The target is damage-inducible protein CinA from Alphaproteobacteria, or possibly one domain of it: MLTSQKLSKKLLEACSNRNMKLLTAESCTGGLLSANITSVAGSSSVFSYGFICYTNESKSKFLNVSNKIINKFGAVSYQTVKQMLTGLCNQAETNTLTIAISGVAGPNRSEAKPVGLVFIGVKISSCKTEAIAELNFGNIERNKIQQKSVYEALKMSLNIIRDTSDYKL

The starting antibody Fv, numbered sequentially along each chain, is: VH: QVQLVESGPGLVQPSQSLSITCTVSGFSLDDYEVHWVRQSPGKGLEWLGVIDGIDFTKYNAAFISRLSITKDNSKSQVFFKMNSLQPNDTAVYYCDRENIYIYALDYWGQGTLVTVSA VL: DVLMTQSPLSLPVSLGDQASISCRSSQTPPYSDDNNYLEWYLQKPGQSPKLLIYKNKPNPYGVPDRFSGSGSGTDFTLKISRVEAEDLGVYYCFQHFSTSSTFGGGTKLEIK

This is the structural model for those sequences.
């Protein structure tokens, strides 16, 4: 089992034990996070749906991301990812983990931002607690940026929902 | 039980390469990240680099030109290689587990002393 | 590059005293949550460092309740409410991010 599939399995178990649902909003990863999660048998009891909001218009249409925010800060920004999380949480049941990813997977720069710049956000719909990270993976292959984005999103998700007893053997 | 054990050469000649093997037990290298840290007399602890669960590495900028970290998950081993050693590279070298759930180095090896002769 | 500045470098105490160790970071972390990504390690003589505190919380495997971490942003403090002999050694603060990681210079806690 690939490392990210093992993390997805752990995440699904942690969510299931807490009666927590899981929603995603992906841009640069193109659905790879959701596919990784659904590759684990039984994921349908936890994972409900995800958005692939690949264009700026789709972020506004499906997640209510402000055109002003996208115009001012770009689609790859803290502010856009924060609004993607808000858009997911507004649709979510209580006790739902929401995950949002927006970044520059390359090979070309976007919005005058470097290849490998990725923002990842995680938020629980019933809590004020959220975490948004600005990550710089460097100018590496597009598929490697996507793989690293999925790995980091799963790490951040496990970090935000687990107490310390869950990381023991 | 979680354990990390460093195995290194002890003595290295100037300008030569250093290779250290970290053998881990009680956890999978798929699930945890491994950092390398050294401790020299008078300088305290220096972070050197990390290899993550999907084999991506990051290195301290001061060492990036001469440092390589790799691993073999099937052998539960992480390999540290540093080129062009000088006497000021004399230190105890540690491999450490990062707990990805808390973002902290929760288990350390006992370290291996590497002396670079003058 | 993140620079971590610890003070004092040496802290002589009597057993039973309260001790306070400071750590200052040159940068804030690239994460926006309520937690500050700062860790405290204790290295006792002849031993490897051990995790005491992460994000101002104690190590889950058990740390005496006399240890507490506080602070946010760039200024952090480790307090020991009543120093015991087993607390003697060198204390290090540490921050790590995806792009850089740095230890403080250490604070030696020793008997007067």
């Amino acid at each position: 089992m690939l490392t990210s599939q093992k993390l997805s399995k752990k995440l699904l178990e942690a969510c299931s034990n807490r009666n927590m649902k899981l929603l995603t909003a992906e841009s640069c990863t193109g659905g790879l996070l959701s596919a990784n999660i659904t590759s684990v048998a039984g994921s349908s009891s936890v994972f409900s749906y995800g958005f692939i909001c690949y264009t700026n218009e789709s972020k506004s249409k499906f997640l209510n991301v402000s055109n002003k925010i996208i115009n001012k800060f770009g689609a790859v920004s803290y502010q856009t990812v924060k609004q993607m999380l808000t858009g997911l949480c507004n649709q979510a049941e209580t006790n739902t983990l929401t995950i949002a990813i927006s970044g520059v997977a390359g090979p070309n720069r976007s919005e005058a931002k470097p290849v490998g710049l990725v923002f990842i956000g995680v938020k629980i719909s019933s809590c004020k607690t959220e975490a948004i990270a600005e990550l710089n993976f460097g100018n590496i292959e597009r598929n490697k940026i996507q793989q690293k984005s999925v790995y980091e999103a799963l790490k951040m998700s496990l970090n935000i929902i687990r107490d310390t007893s869950d990381y023991k053997l | 039980q979680v354990q990390l054990v460093e195995s290194g050469p002890g003595l290295v000649q100037p300008s030569q390469s250093l290779s250290i093997t970290c053998t881990v037990s009680g956890f999978s290298l798929d699930d945890y990240e491994v950092h390398w840290v050294r401790q020299s007399p008078g300088k305290g602890l220096e972070w050197l680099g990390v290899i993550d669960g999907i084999d991506f590495t990051k290195y301290n900028a001061a060492f990036i030109s001469r440092l390589s970290i790799t691993k073999d998950n099937s052998k539960s081993q992480v390999f540290f290689k540093m080129n062009s050693l000088q006497p000021n590279d004399t230190a105890v070298y540690y491999c450490d587990r990062e707990n990805i759930y808390i973002y902290a180095l929760d288990y350390w090896g006992q370290g291996t002393l590497v002396t670079v002769s003058a | 590059d993140v620079l971590m500045t610890q003070s004092p470098l040496s802290l002589p105490v009597s057993l039973g005293d309260q001790a306070s160790i400071s750590c200052r970071s040159s940068q804030t972390p690239p994460y926006s949550d309520d937690n500050n990504y700062l860790e405290w390690y204790l290295q006792k003589p002849g031993q490897s460092p051990k995790l005491l505190i992460y994000k101002n919380k104690p190590n889950p495997y058990g740390v005496p309740d006399r240890f507490s971490g506080s602070g946010s942003g760039t200024d952090f403090t480790l307090k020991i409410s009543r120093v015991e002999a087993e607390d003697l050694g060198v204390y290090y603060c540490f921050q790590h991010f995806s792009t850089s990681s740095t230890f403080g210079g250490g604070t030696k806690l020793e008997i007067k």

Every structure and outcome here comes from computational prediction, and none has been measured in a laboratory.

## VH 106

What happens if we swap D to S at position 106 of VH? The mutant is predicted to be strongly deleterious, so the starting design remains the baseline. D106, in CDR-H3, has no steady target contact, yet the mutant cannot be placed reliably. Contacts don't explain this; perhaps the aspartate supports the loop's shape.

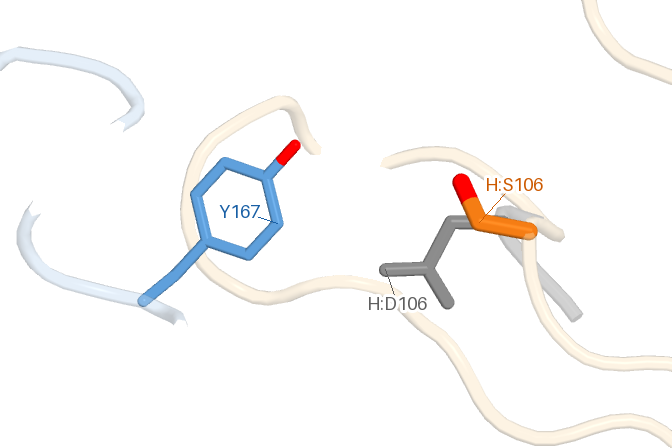
D to S at VH position 106, overlaid on the baseline pose near target Y167, with the old side chain gray, the new one orange and target residues blue. Each close-up shows one of several predicted models, with close polar atoms joined by dashes; the description keeps to bonds found in a majority of the models.

## VH 101 and 103

What about Y to R at position 101 and Y to H at position 103, both in CDR-H3? Together they bring a large predicted loss and are dropped. VH Y101 lies against target L158, R162 and Y167, and VH Y103 against target K155 and N159. The mutant has no dependable pose. Arginine may sit poorly beside target R162, but neither swap is isolated.

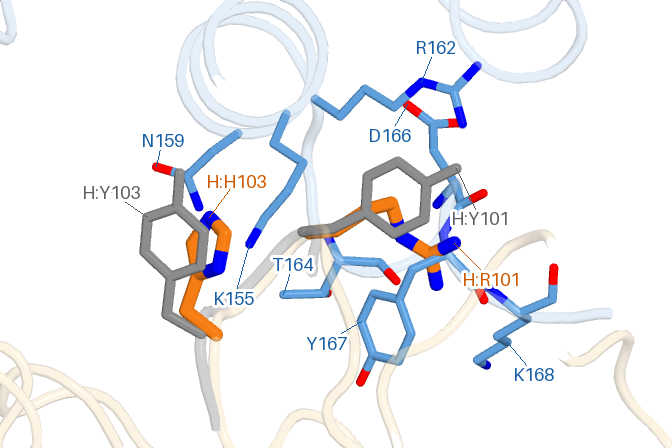
Y to R at VH position 101 and Y to H at 103, overlaid on the baseline pose near target K155, N159, R162 and Y167.

## VL 30 and 98

How does VL take P to R at position 30 with S to P at position 98? The pair is computed to be favorable and becomes the baseline. Before and after, both positions only graze the target strand around E134, so their contacts explain little. Elsewhere, VL Y37 gains a hydrogen bond to target N159 and VL F97 meets target M156, while VH D30 stops resting against target K6.

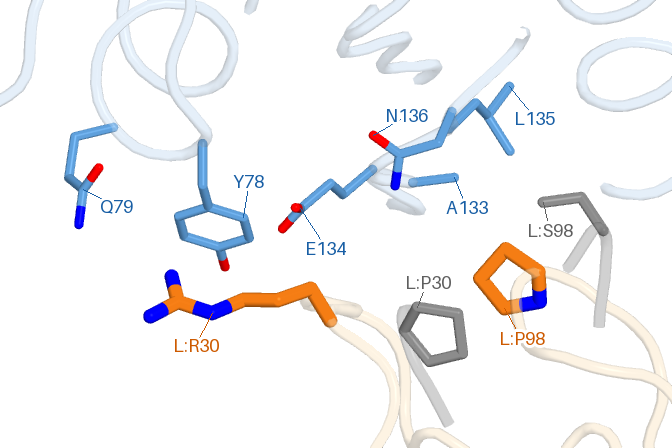
P to R at VL position 30 and S to P at 98, with target Y78 and A133 through N136.

## VH 32 and VL 37

Suppose we combine Y to T at position 32 of VH with Y to R at position 37 of VL? This is predicted to be neutral, and the baseline stands. Neither residue at VH 32 steadily touches the target. In CDR-L1, arginine preserves tyrosine's hydrogen bond to target N159, suggesting that either polar side chain serves.

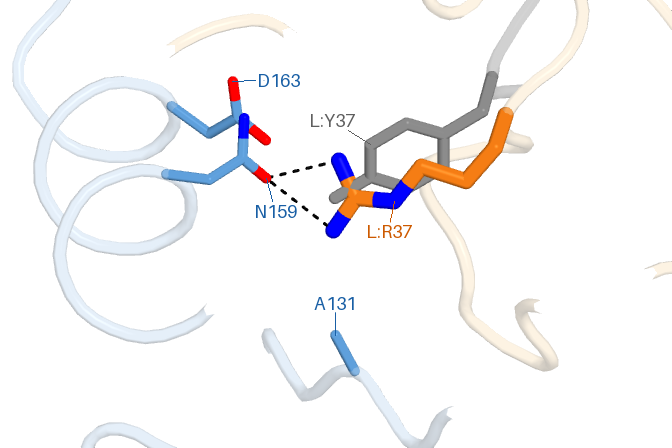
Y to R at VL position 37, with target A131, N159 and D163.

## VH 103 and VL 33

What comes of Y to R at position 103 of VH and D to S at position 33 of VL? By the score, the mutant is level with the baseline, which we keep. VH R103 forms a salt bridge with target E152, but now faces the like charge of target K155 and loses tyrosine's hydrogen bond to the target M156 backbone. These effects may cancel. VL 33 gives up only faint contact with target E130 and A131.

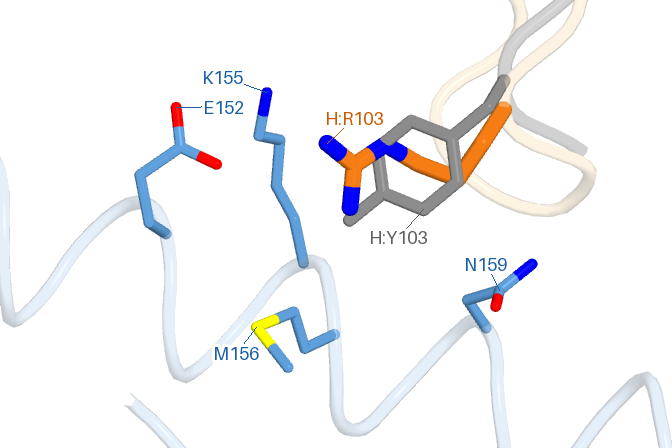
Y to R at VH position 103, with target E152, K155, M156 and N159.

## VH 56

And F to I at position 56 of VH? The swap is a predicted gain and joins the baseline. Isoleucine loses phenylalanine's contact with target I140 but still rests on K144 and K148. The pose shifts: VH D52 nestles against target K148, VH I54 reaches target Q147, and VH K58 hydrogen-bonds to the target N136 backbone. The smaller side chain may let CDR-H2 settle more snugly.

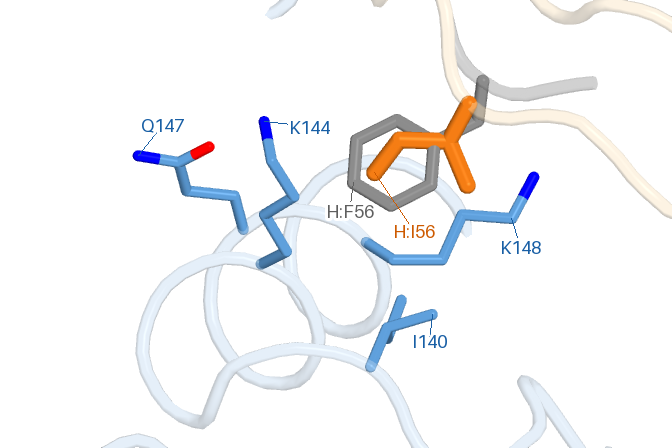
F to I at VH position 56, with target I140, K144, Q147 and K148.

## VH 33 and VL 98

How do E to D at position 33 of VH and P to S at position 98 of VL fare? They are computed to be unfavorable and are set aside. In CDR-H1, the shorter acid keeps its salt bridge to target K155 and hydrogen bond to Y151, but no longer lies against that tyrosine. VL S98 keeps proline's contacts and adds a hydrogen bond to target N136. Lost packing or a looser CDR-L3 could be responsible.

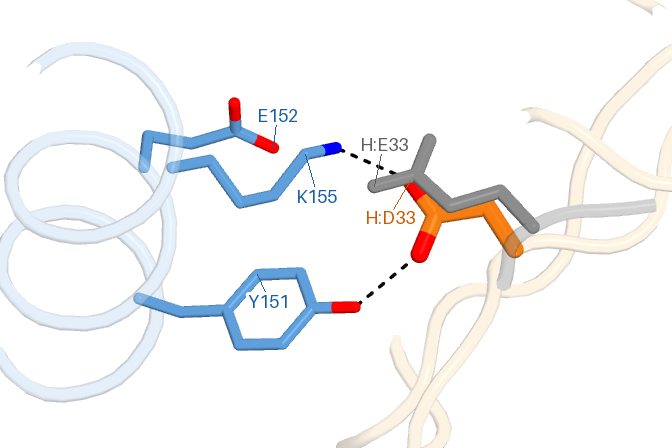
E to D at VH position 33, with target Y151, E152 and K155.

## VH 53 and VL 61

What follows from G to R at position 53 of VH and Y to W at position 61 of VL? The mutant is far inferior by the score and is discarded. It has no reliable placement on the target. In the baseline, the VH G53 backbone hydrogen-bonds to target T3 and Y151, while VL Y61 makes no steady contact. Crowding at the glycine is plausible, though not isolated.

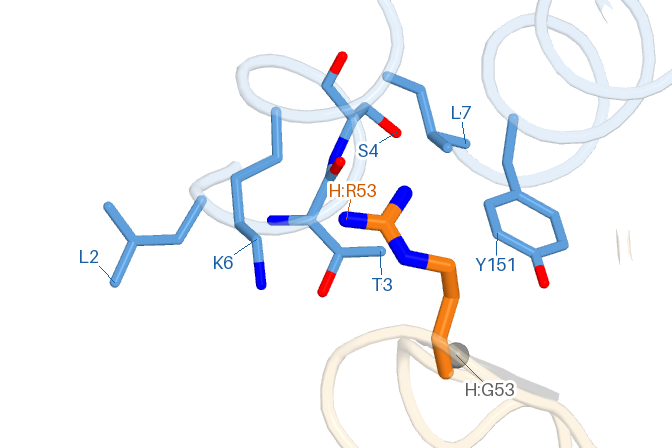
G to R at VH position 53, overlaid on the baseline pose near target T3, L7 and Y151.

## VH 58 and VL 98

What if we make K to Q at position 58 of VH and P to K at position 98 of VL? The predicted effect is neutral, leaving the baseline in place. Both positions keep their hydrogen bonds to the target N136 backbone, which evidently need neither original side chain. VL K98 adds a salt bridge to target E134, perhaps offset as VH D52 loses its packing against target K148.

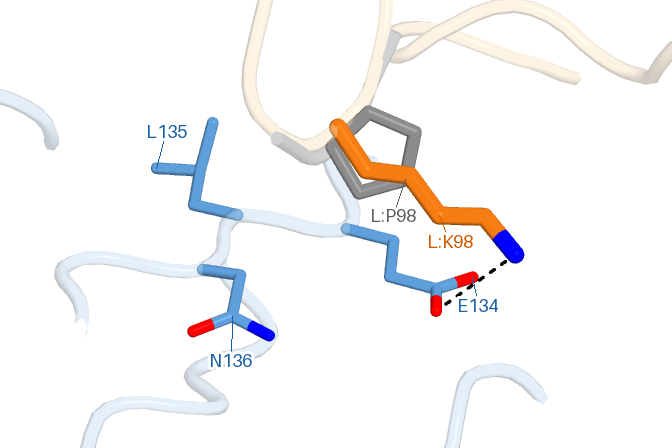
P to K at VL position 98, with target E134, L135 and N136.

## VH 103

What does Y to I at position 103 of VH do alone? It is computed to make little difference and is not adopted. Isoleucine stays against target N159 and trades M156 for K155, while VL K55's neighbor K57 gains a salt bridge to target D163. An aromatic ring seems dispensable here.

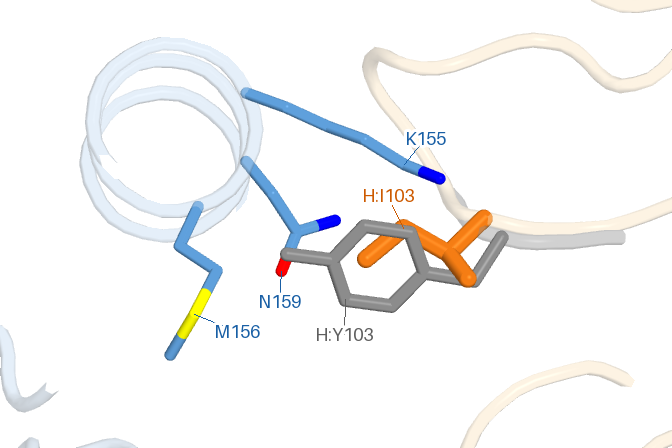
Y to I at VH position 103, with target K155, M156 and N159.

## VL 30

How about R to P at position 30 of VL? This reversal is predicted to be deleterious, so arginine stays. Proline keeps the backbone hydrogen bond with target E134 but loses contact with L135. Hydrogen bonds from VH K58 to target N136 and from VH Y101 to target N159 also vanish, suggesting that this CDR-L1 position affects how the whole Fv sits.

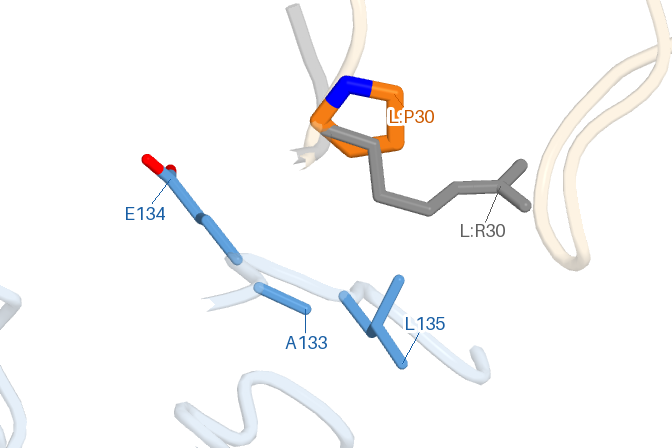
R to P at VL position 30, with target A133, E134 and L135.

## VH 53 and VL 35

Where do G to W at position 53 of VH and N to I at position 35 of VL take us? To a large predicted loss, and neither is kept. VL N35 rests on target A131 in the baseline, but the mutant yields no trustworthy pose. Like arginine, tryptophan may not fit where VH G53 approaches target T3 and Y151, although the VL swap could contribute.

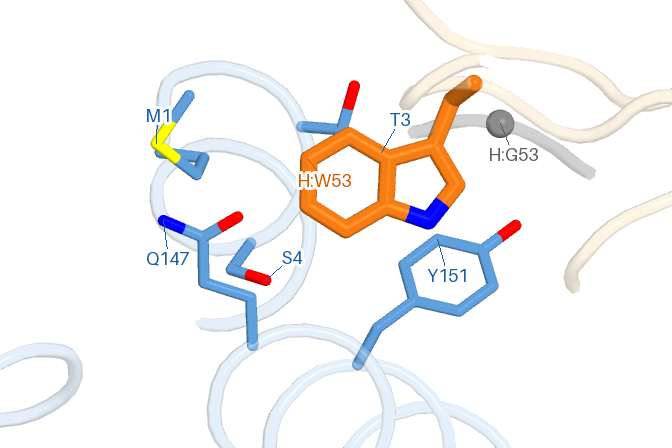
G to W at VH position 53, overlaid on the baseline pose near target T3, Q147 and Y151.

## VH 103 and VL 32

What results from Y to I at position 103 of VH with S to K at position 32 of VL? This mutant is predicted to be beneficial and becomes the baseline. VH I103 again rests on target K155 and N159. VL K32 retains serine's contact with target Y78 and backbone hydrogen bond with I132, then adds packing and a salt bridge with E134. VL D33 also gains a hydrogen bond to target Y78. Since the isoleucine was neutral alone, the lysine probably drives the gain.

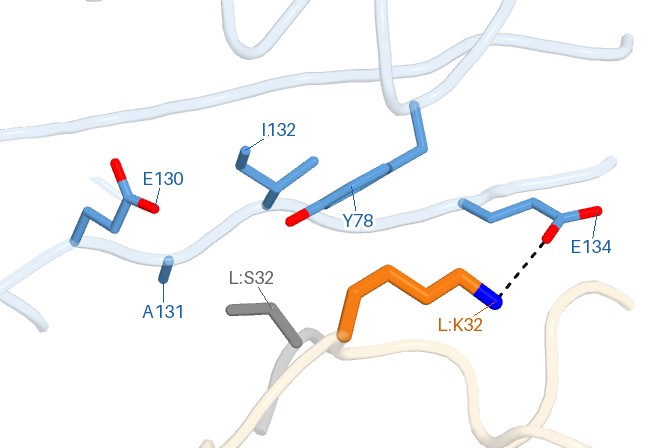
S to K at VL position 32, with target Y78, I132 and E134.

## VH 100 and VL 30

What of I to P at position 100 of VH and R to L at position 30 of VL? The combination is computed to be highly unfavorable, and the baseline holds. VL L30 keeps arginine's contacts with target E134 and L135, whereas VH P100 keeps target K155 but loses L7. VH also loses polar contacts with target T3, K6 and N136. Proline may distort CDR-H3, but the lost positive charge could matter too.

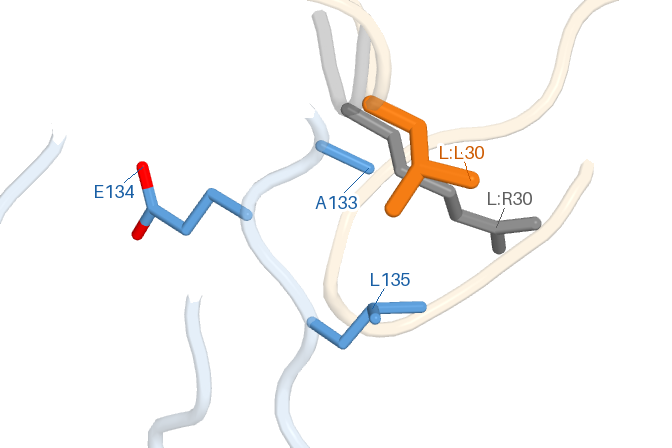
R to L at VL position 30, with target A133, E134 and L135.

## What the target wants

The best design carries VH I56 and I103 with VL R30, K32 and P98, and is far superior to the start by the score: VH: QVQLVESGPGLVQPSQSLSITCTVSGFSLDDYEVHWVRQSPGKGLEWLGVIDGIDITKYNAAFISRLSITKDNSKSQVFFKMNSLQPNDTAVYYCDRENIYIIALDYWGQGTLVTVSA VL: DVLMTQSPLSLPVSLGDQASISCRSSQTPRYKDDNNYLEWYLQKPGQSPKLLIYKNKPNPYGVPDRFSGSGSGTDFTLKISRVEAEDLGVYYCFQHFPTSSTFGGGTKLEIK

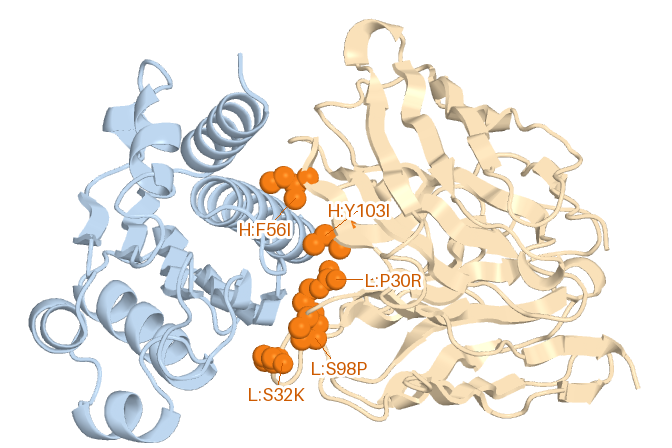
The final complex, with the target pale blue, the binder pale orange and side chains that differ from the start as orange spheres.

Along the target helix from K144 to N159, the predictions favor acids paired with lysines: VH D52 with target K148, and VH E33 and E98 with target K155. Nonpolar side chains pack alongside, with isoleucine at VH 54, 56 and 100, tyrosine at VH 101, and either at VH 103. Target N159 takes hydrogen bonds from VL Y37, VL K55 and the VH Y101 backbone.

Along the target strand from I132 to N136, they favor backbone hydrogen bonds from VL 30, 32 and 98, with arginine at VL 30 and a lysine at VL 32 that reaches target E134. Extra salt bridges from VH 103 or VL 98 come with no predicted gain.

Avoid serine at VH 106 and proline at VL 30. On weaker evidence from paired swaps, the predictions also argue against bulk at VH 53, a shorter acid at VH 33, proline at VH 100 and arginine at VH 101.